# A nanobody against the molybdopterin synthase sulfur carrier subunit

The target is a bacterial molybdopterin synthase sulfur carrier subunit, a small protein that delivers sulfur during molybdenum cofactor synthesis. The site comprises a helix, the end of that helix and a neighbouring strand.

Target sequence: MATVIFFASIREDLGTNQMSVDIESGTRVSALINALATMNGPEWGAILKAENIKIAVNQELITSDIELNAQDEVAFFPPVTGG

Starting nanobody: QVQLQESGGGLVQAGGSLRLSCTTSGFTDDDYVLSWFRQAPGEEREFVGAIDWKYGISDYADSVKGRFTISRDNAKNTFYLQMNSLKTEDTAVYYCAKRDPGRGGYRPPEYDYWGQGTQVTVSS

Backbone model:
Amino acid sequence: MATVIFFASIREDLGTNQMSVDIESGTRVSALINALATMNGPEWGAILKAENIKIAVNQELITSDIELNAQDEVAFFPPVTGG
Amino acid sequence: QVQLQESGGGLVQAGGSLRLSCTTSGFTDDDYVLSWFRQAPGEEREFVGAIDWKYGISDYADSVKGRFTISRDNAKNTFYLQMNSLKTEDTAVYYCAKRDPGRGGYRPPEYDYWGQGTQVTVSS
């Protein structure tokens, strides 16, 4: 199963810090986000698609819509704010 | 018209395995959630697992996580529930159900279409 991890304000907004889902290898990050919204509600889509959100796959920040493996770790970080 | 039909139920010993099928018809798009629910006598329907059909991504109730697996066969318009390491508390009528993506949960009132159910009985 893939592990999805939510940090900081994303964790608070969604009400959970992580979840496990079954994905097929080759699933794009964008497809994962769309499915999470389909399954949990449109507010998940709004939060996870927010401008400047940071995404890491297996602890490496990504800059494009990469393909996942079935057991990857996908982490979502809120945009950095200047306080 | 949307129709769902479960099959594959039966009697199985604890620790055994069983695979349920849900054949679907009448769907107009591929953007929906299909789910398995179960109902033991005198209890309310309980969520078992769901699949986002478009992307093939699945989620499960904690009580079955690691033991049950949902899969699909797009060519046969069928999705499956593979049940392993069965326990007597898994005994129930199992239903497949469909809901739209605009709903945000796994509660029975959020599902628009239901199959007729298939009985699974796990004996000790």
């Amino acid at each position: 199963m893939a592990t999805v991890i939510f940090f900081a304000s994303i964790r608070e907004d969604l009400g959970t810090n992580q979840m496990s889902v079954d994905i097929e290898s080759g699933t794009r990050v964008s497809a994962l986000i769309n499915a999470l919204a389909t399954m949990n509600g449109p507010e998940w889509g709004a939060i996870l698609k927010a401008e400047n959100i940071k995404i890491a796959v297996n602890q490496e920040l990504i800059t494009s819509d990469i393909e996942l493996n079935a057991q990857d770790e996908v982490a979502f970080f809120p945009p950095v704010t200047g306080g | 018209q949307v129709q769902l039909q479960e099959s594959g139920g039966g009697l199985v010993q604890a620790g055994g395995s069983l695979r349920l099928s849900c054949t679907t018809s009448g769907f107009t798009d591929d953007d929906y959630v299909l789910s398995w629910f179960r109902q033991a006598p005198g209890e309310e329907r309980e969520f078992v697992g769901a699949i986002d059909w478009k992307y093939g991504i699945s989620d499960y109730a904690d009580s079955v996580k690691g033991r049950f697996t949902i899969s699909r066969d797009n060519a046969k318009n069928t999705f499956y529930l593979q049940m392993n390491s069965l326990k007597t508390e898994d005994t129930a009528v199992y239903y497949c159900a469909k809901r739209d993506p605009g709903r945000g949960g796994y509660r029975p009132p959020e599902y628009d279409y239901w199959g007729q159910g298939t009985q699974v009985t796990v004996s000790s």

All structures and binding effects described here are computed, not measured. Numbering is sequential along each chain and follows no antibody scheme.

In the starting model, the binder's CDR2 loop lies across the site. Its Ile57 sits among target Val21, Ile23, Leu32 and Ala35, and its Ser58 forms a backbone-to-backbone hydrogen bond with target Asp22. Binder Asp52 and Tyr55 hydrogen-bond to target Thr38 and Asn34, respectively. Val33 in CDR1 and Pro101 in CDR3 also touch target Thr38, while binder Arg99 hydrogen-bonds to the backbone of target Thr38 and Met39.

## CDR2 and its neighbours on the target helix

Trial 1, V33N+A50V+I57K, scores far below the starting design, and the variant cannot be placed reliably on the target. Lysine brings a charge to the hydrophobic patch that binder Ile57 covers, and asparagine replaces a nonpolar contact with target Thr38. Either could be costly, as could added bulk at binder Ala50, which only grazes target Met39.

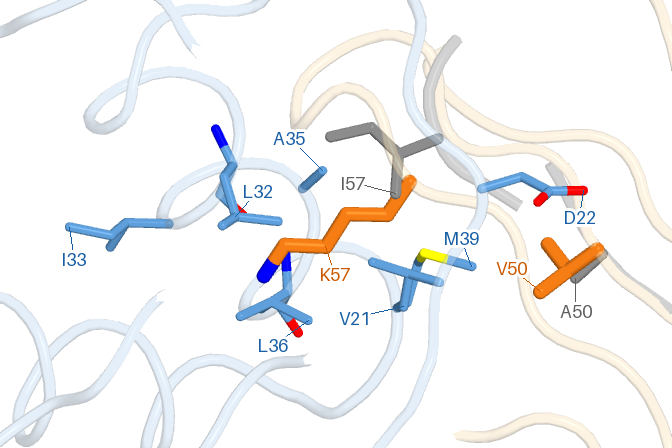
I57K and A50V are laid onto the earlier pose near target Val21, Leu32, Ala35 and Met39, with old side chains gray, new ones orange and target residues blue. These views use one predicted model apiece and draw its polar contacts as dashes; the text follows the consensus of the predictions, so the two can differ.

With Y55G+S58Y+Y106L in trial 2, predicted affinity falls sharply. Glycine removes the ring that rests on target Ala31, Asn34 and Ala35, along with its hydrogen bond. The other mutations add bulk beside target Asp22 and alter a marginal CDR3 contact with target Met39. No dependable complex emerges, so the lost ring is only a plausible cause.

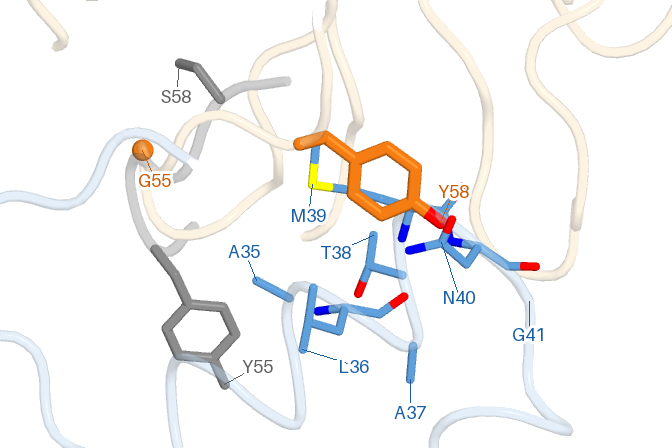
Y55G and S58Y are overlaid on the earlier pose, with target Ala35 through Gly41.

In trial 3, D52Y+Y55F+I57V is expected to be a much weaker binder, and its position on the target is uncertain. A large ring replaces binder Asp52, which lies against target Ala35, Thr38 and Met39, and may not fit there. The variant also gives up the hydroxyl of binder Tyr55 and shortens the side chain in the hydrophobic patch.

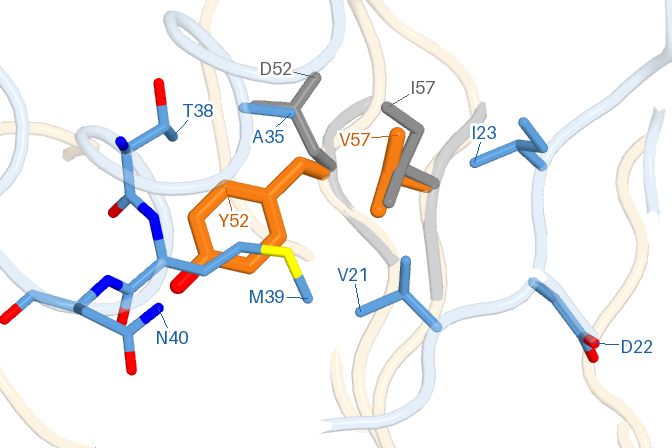
I57V and D52Y are superimposed on the earlier pose near target Val21, Ile23, Thr38 and Met39.

Predicted binding is greatly reduced by A50R+D52L+Y55H in trial 4, again without a credible bound arrangement. Leucine cannot reproduce the aspartate's hydrogen bond to target Thr38, histidine offers the helix a smaller and more polar ring, and arginine may crowd target Met39. The starting design remains the running best.

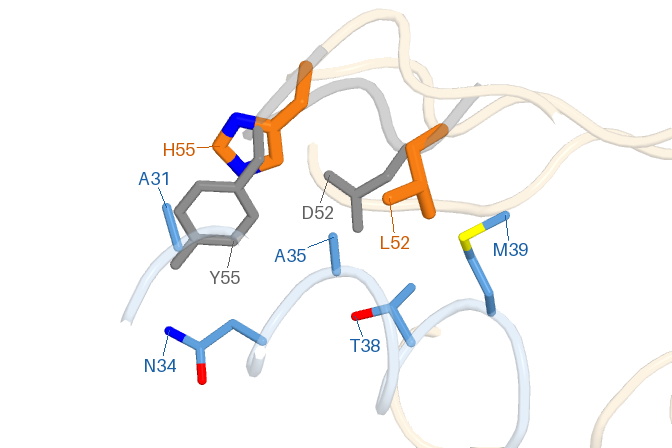
D52L and Y55H are shown with target Ala31, Asn34, Ala35, Thr38 and Met39.

Trial 5 introduces V33I+D52T+P101T, and predicted binding is improved. The longer Ile33 of the binder reaches target Met39 as well as Thr38. Binder Thr52 still lies against target Ala35, Thr38 and Met39, though without the aspartate's hydrogen bond, and binder Thr101 keeps the contact with target Thr38. Elsewhere, binder Asp31 gains a hydrogen bond to target Thr38, and binder Tyr55 loses its bond to target Asn34.

Removing a charge and adding nonpolar surface beside a methionine may explain the gain, but no single mutation can be credited. All three are carried forward in the new running best.

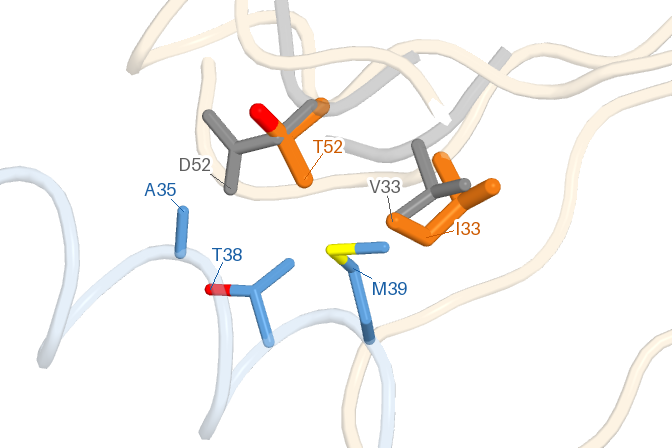
D52T and V33I are shown with target Ala35, Thr38 and Met39.

Y55R+D59T+T101V, in trial 6, scores far below this running best and yields no reliable complex. A flexible, charged arginine is probably a poor substitute for a ring lying on target Ala31 and Ala35. However, the binder side chains touching target Met39 (Asp59) and Thr38 (Thr101) change too, so the cause is unresolved.

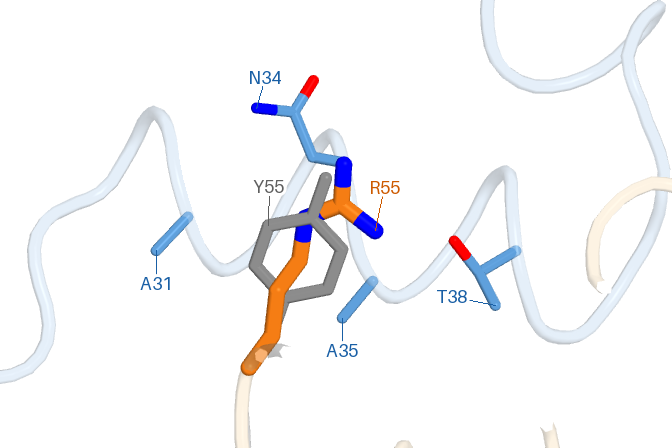
Y55R is laid onto the earlier pose beside target Ala31, Asn34, Ala35 and Thr38.

In trial 7, the only mutation is T52Y, and predicted affinity falls steeply. Threonine fits against target Ala35, Thr38 and Met39, whereas the tyrosine variant has no well-defined placement. The likely reason is that the space between CDR2 and the helix is too tight for a ring, which also fits the losses in trials 3 and 4.

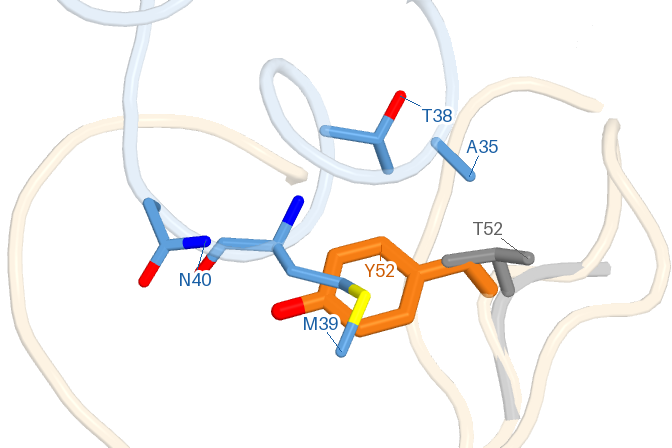
T52Y is overlaid on the earlier pose with target Ala35, Thr38, Met39 and Asn40.

## The rim of the site and the helix face

For D31N+D59S in trial 8, predicted binding is greatly reduced. In the running best, binder Asp31 hydrogen-bonds to target Thr38 and binder Asp59 touches target Met39. Both replacements stay polar but lose a negative charge, and the complex is no longer modelled with confidence. The contacts do not explain so large an effect.

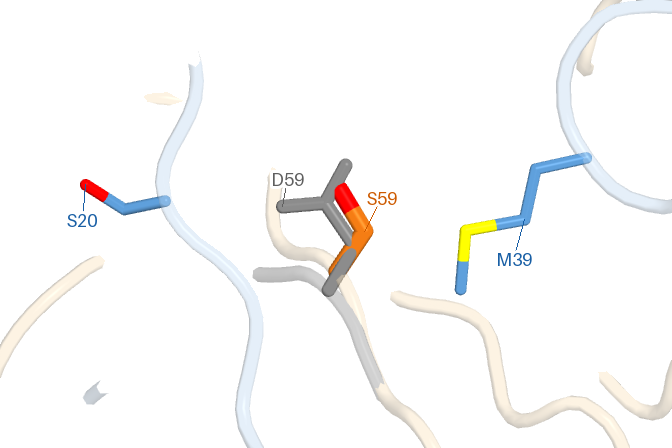
D59S is shown with target Ser20 and Met39.

The trial 9 variant, G104H+Y106V, is expected to be a far weaker binder, with no trustworthy pose. Binder Gly104 only brushes target Met39, Asn40 and Gly41, and binder Tyr106 skims target Met39. With so little direct contact at stake, the loss may reflect a changed CDR3 shape or a lack of room for a side chain at position 104.

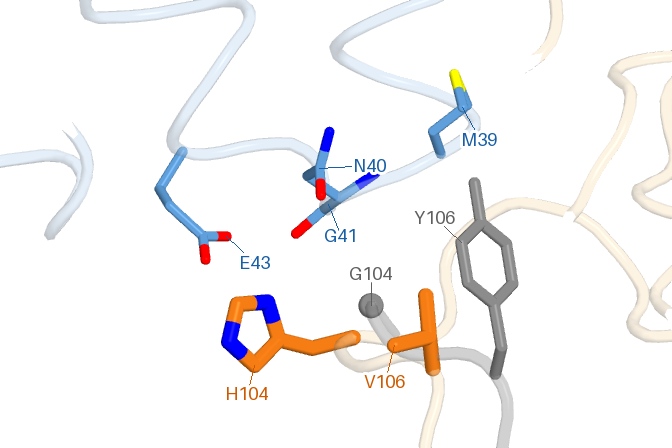
G104H and Y106V appear with target Met39, Asn40, Gly41 and Glu43.

Trial 10 makes Y55F alone, and predicted affinity falls. Phenylalanine covers target Ala31, Asn34 and Ala35 as tyrosine does, and binder Gly105 even gains a backbone hydrogen bond with target Met39. The hydroxyl therefore appears useful, but the contacts do not show why, since the running best already lacks the hydrogen bond to target Asn34.

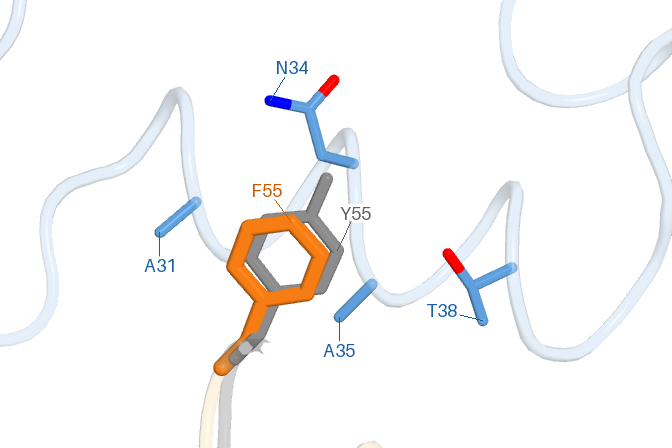
Y55F is shown with target Ala31, Asn34, Ala35 and Thr38.

In trial 11, T52F+G104S scores far below the running best and cannot be positioned with confidence. Phenylalanine probably crowds target Ala35, Thr38 and Met39, as inferred for tyrosine. Serine in place of the flexible CDR3 glycine near the end of the target helix may add to the cost.

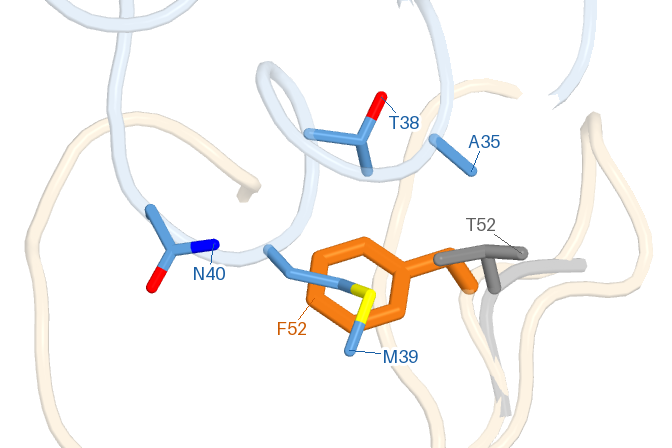
T52F is superimposed on the earlier pose near target Ala35, Thr38, Met39 and Asn40.

Predicted binding is also much reduced with I33V+T52F+S58A in trial 12, which gives no dependable complex. The ring at binder position 52 is again the main suspect. In addition, valine may forfeit the reach of binder Ile33 to target Met39, while alanine could in principle keep the backbone bond to target Asp22. The trial 5 design remains the running best.

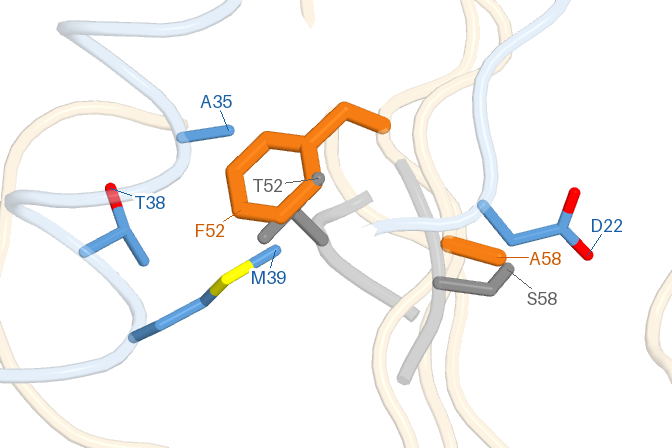
T52F and S58A appear with target Asp22, Ala35, Thr38 and Met39.

## The helix end, the strand and the hydrophobic patch

With R99F in trial 13, predicted affinity falls sharply. In the running best, binder Arg99 hydrogen-bonds to the backbone of target Met39. Arginine suits the exposed carbonyls typical of a helix's C-terminal end, whereas a phenyl ring has neither a donor nor a positive charge. That difference probably explains why the variant finds no convincing pose.

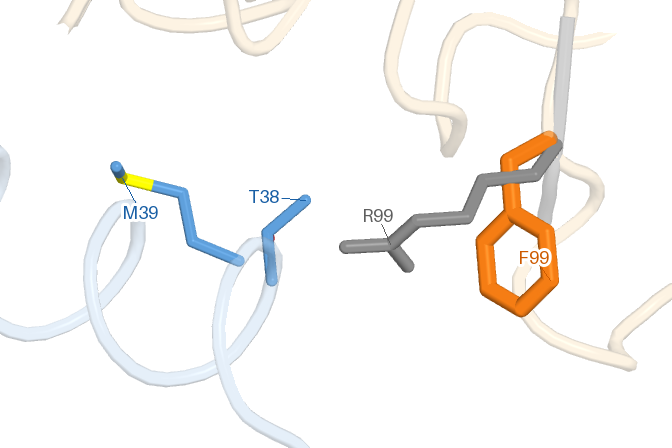
R99F is laid onto the earlier pose beside target Thr38 and Met39.

Trial 14, S58K+T101N, scores above the running best and replaces it. Binder Lys58 keeps the backbone hydrogen bond with target Asp22 and now also rests against that residue, where its positive charge may be favorable. Binder Asn101 stays in contact with target Thr38.

CDR3 also engages target Met39 more closely, through a backbone hydrogen bond from Gly105 and contact from Tyr106, while binder Asp31 loses its bond to target Thr38. The contributions of the two mutations cannot be separated.

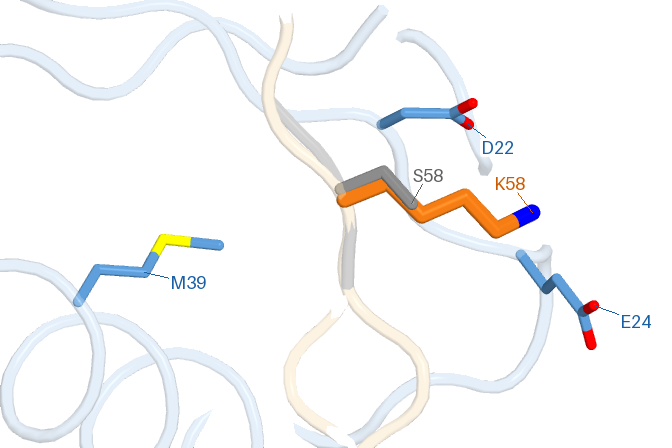
S58K is shown with target Asp22, Glu24 and Met39.

In trial 15, N101A is made alone, and predicted affinity rises, so the mutation is carried forward. Alanine touches target Thr38 just as asparagine does, and the contacts offer no direct explanation. One possibility is that a small methyl group fits here without the cost of stripping water from an amide.

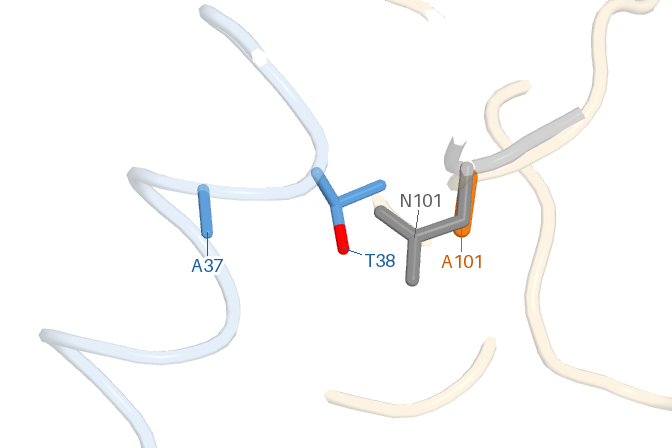
N101A is shown with target Ala37 and Thr38.

Y55L+I57F+Y106V, in trial 16, is expected to be a much weaker binder than the running best, and its placement is unreliable. Binder Ile57 nestles among target Val21, Ile23, Thr27, Leu32, Ala35 and Met39, where phenylalanine may be too large. The other mutations remove the rings lying on the target helix and on target Met39. All three replacements are hydrophobic, which suggests that shape matters as well as nonpolar character.

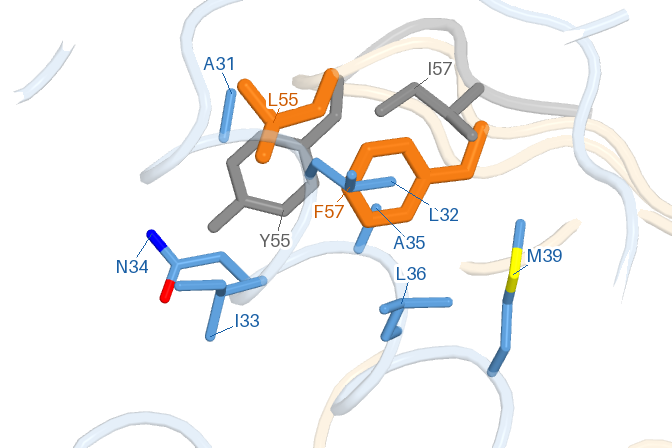
I57F and Y55L are overlaid on the earlier pose near target Ala31, Leu32, Asn34, Ala35 and Met39.

## The whole interface

The best design overall comes from trial 15. It carries V33I+D52T+S58K+P101A relative to the starting nanobody and is expected to be a much stronger binder, with a confidently modelled interface.

Final sequence: QVQLQESGGGLVQAGGSLRLSCTTSGFTDDDYILSWFRQAPGEEREFVGAITWKYGIKDYADSVKGRFTISRDNAKNTFYLQMNSLKTEDTAVYYCAKRDAGRGGYRPPEYDYWGQGTQVTVSS

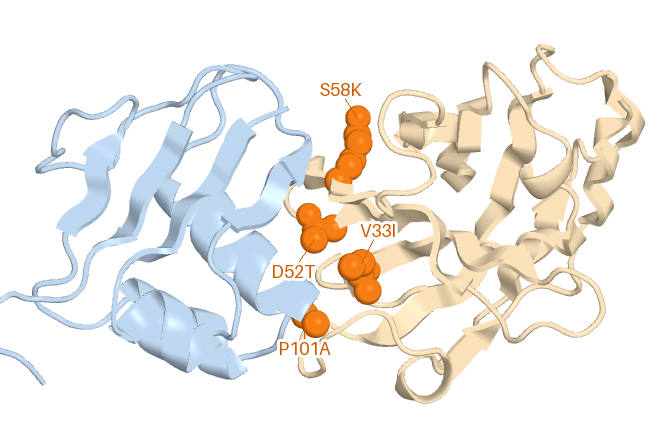
The final complex is shown with the target pale blue, the binder pale orange and side chains that differ from the start as orange spheres.

The predictions favor a binder that fits closely around target Ala35, Thr38 and Met39 while pairing with the strand at target Asp22. In CDR2, they favor a compact threonine at 52, tyrosine over phenylalanine at 55, and isoleucine at 57 in the hydrophobic patch. Binder Lys58 and Tyr60 hydrogen-bond to target Asp22, and binder Ile33, Asp59 and Tyr106 surround target Met39. In CDR3, the favored pattern has Arg99 and Gly105 bonding to the backbone at the helix end, with alanine in preference to asparagine at 101.

The clearest things to avoid, each predicted from a single mutation, are a bulky ring at binder position 52, a phenyl ring in place of Arg99 and loss of the Tyr55 hydroxyl. Replacing binder Asp31, Ala50, Ile57, Asp59, Gly104 or Tyr106 is also disfavored, but only in combinations, so the needs of those positions are less certain.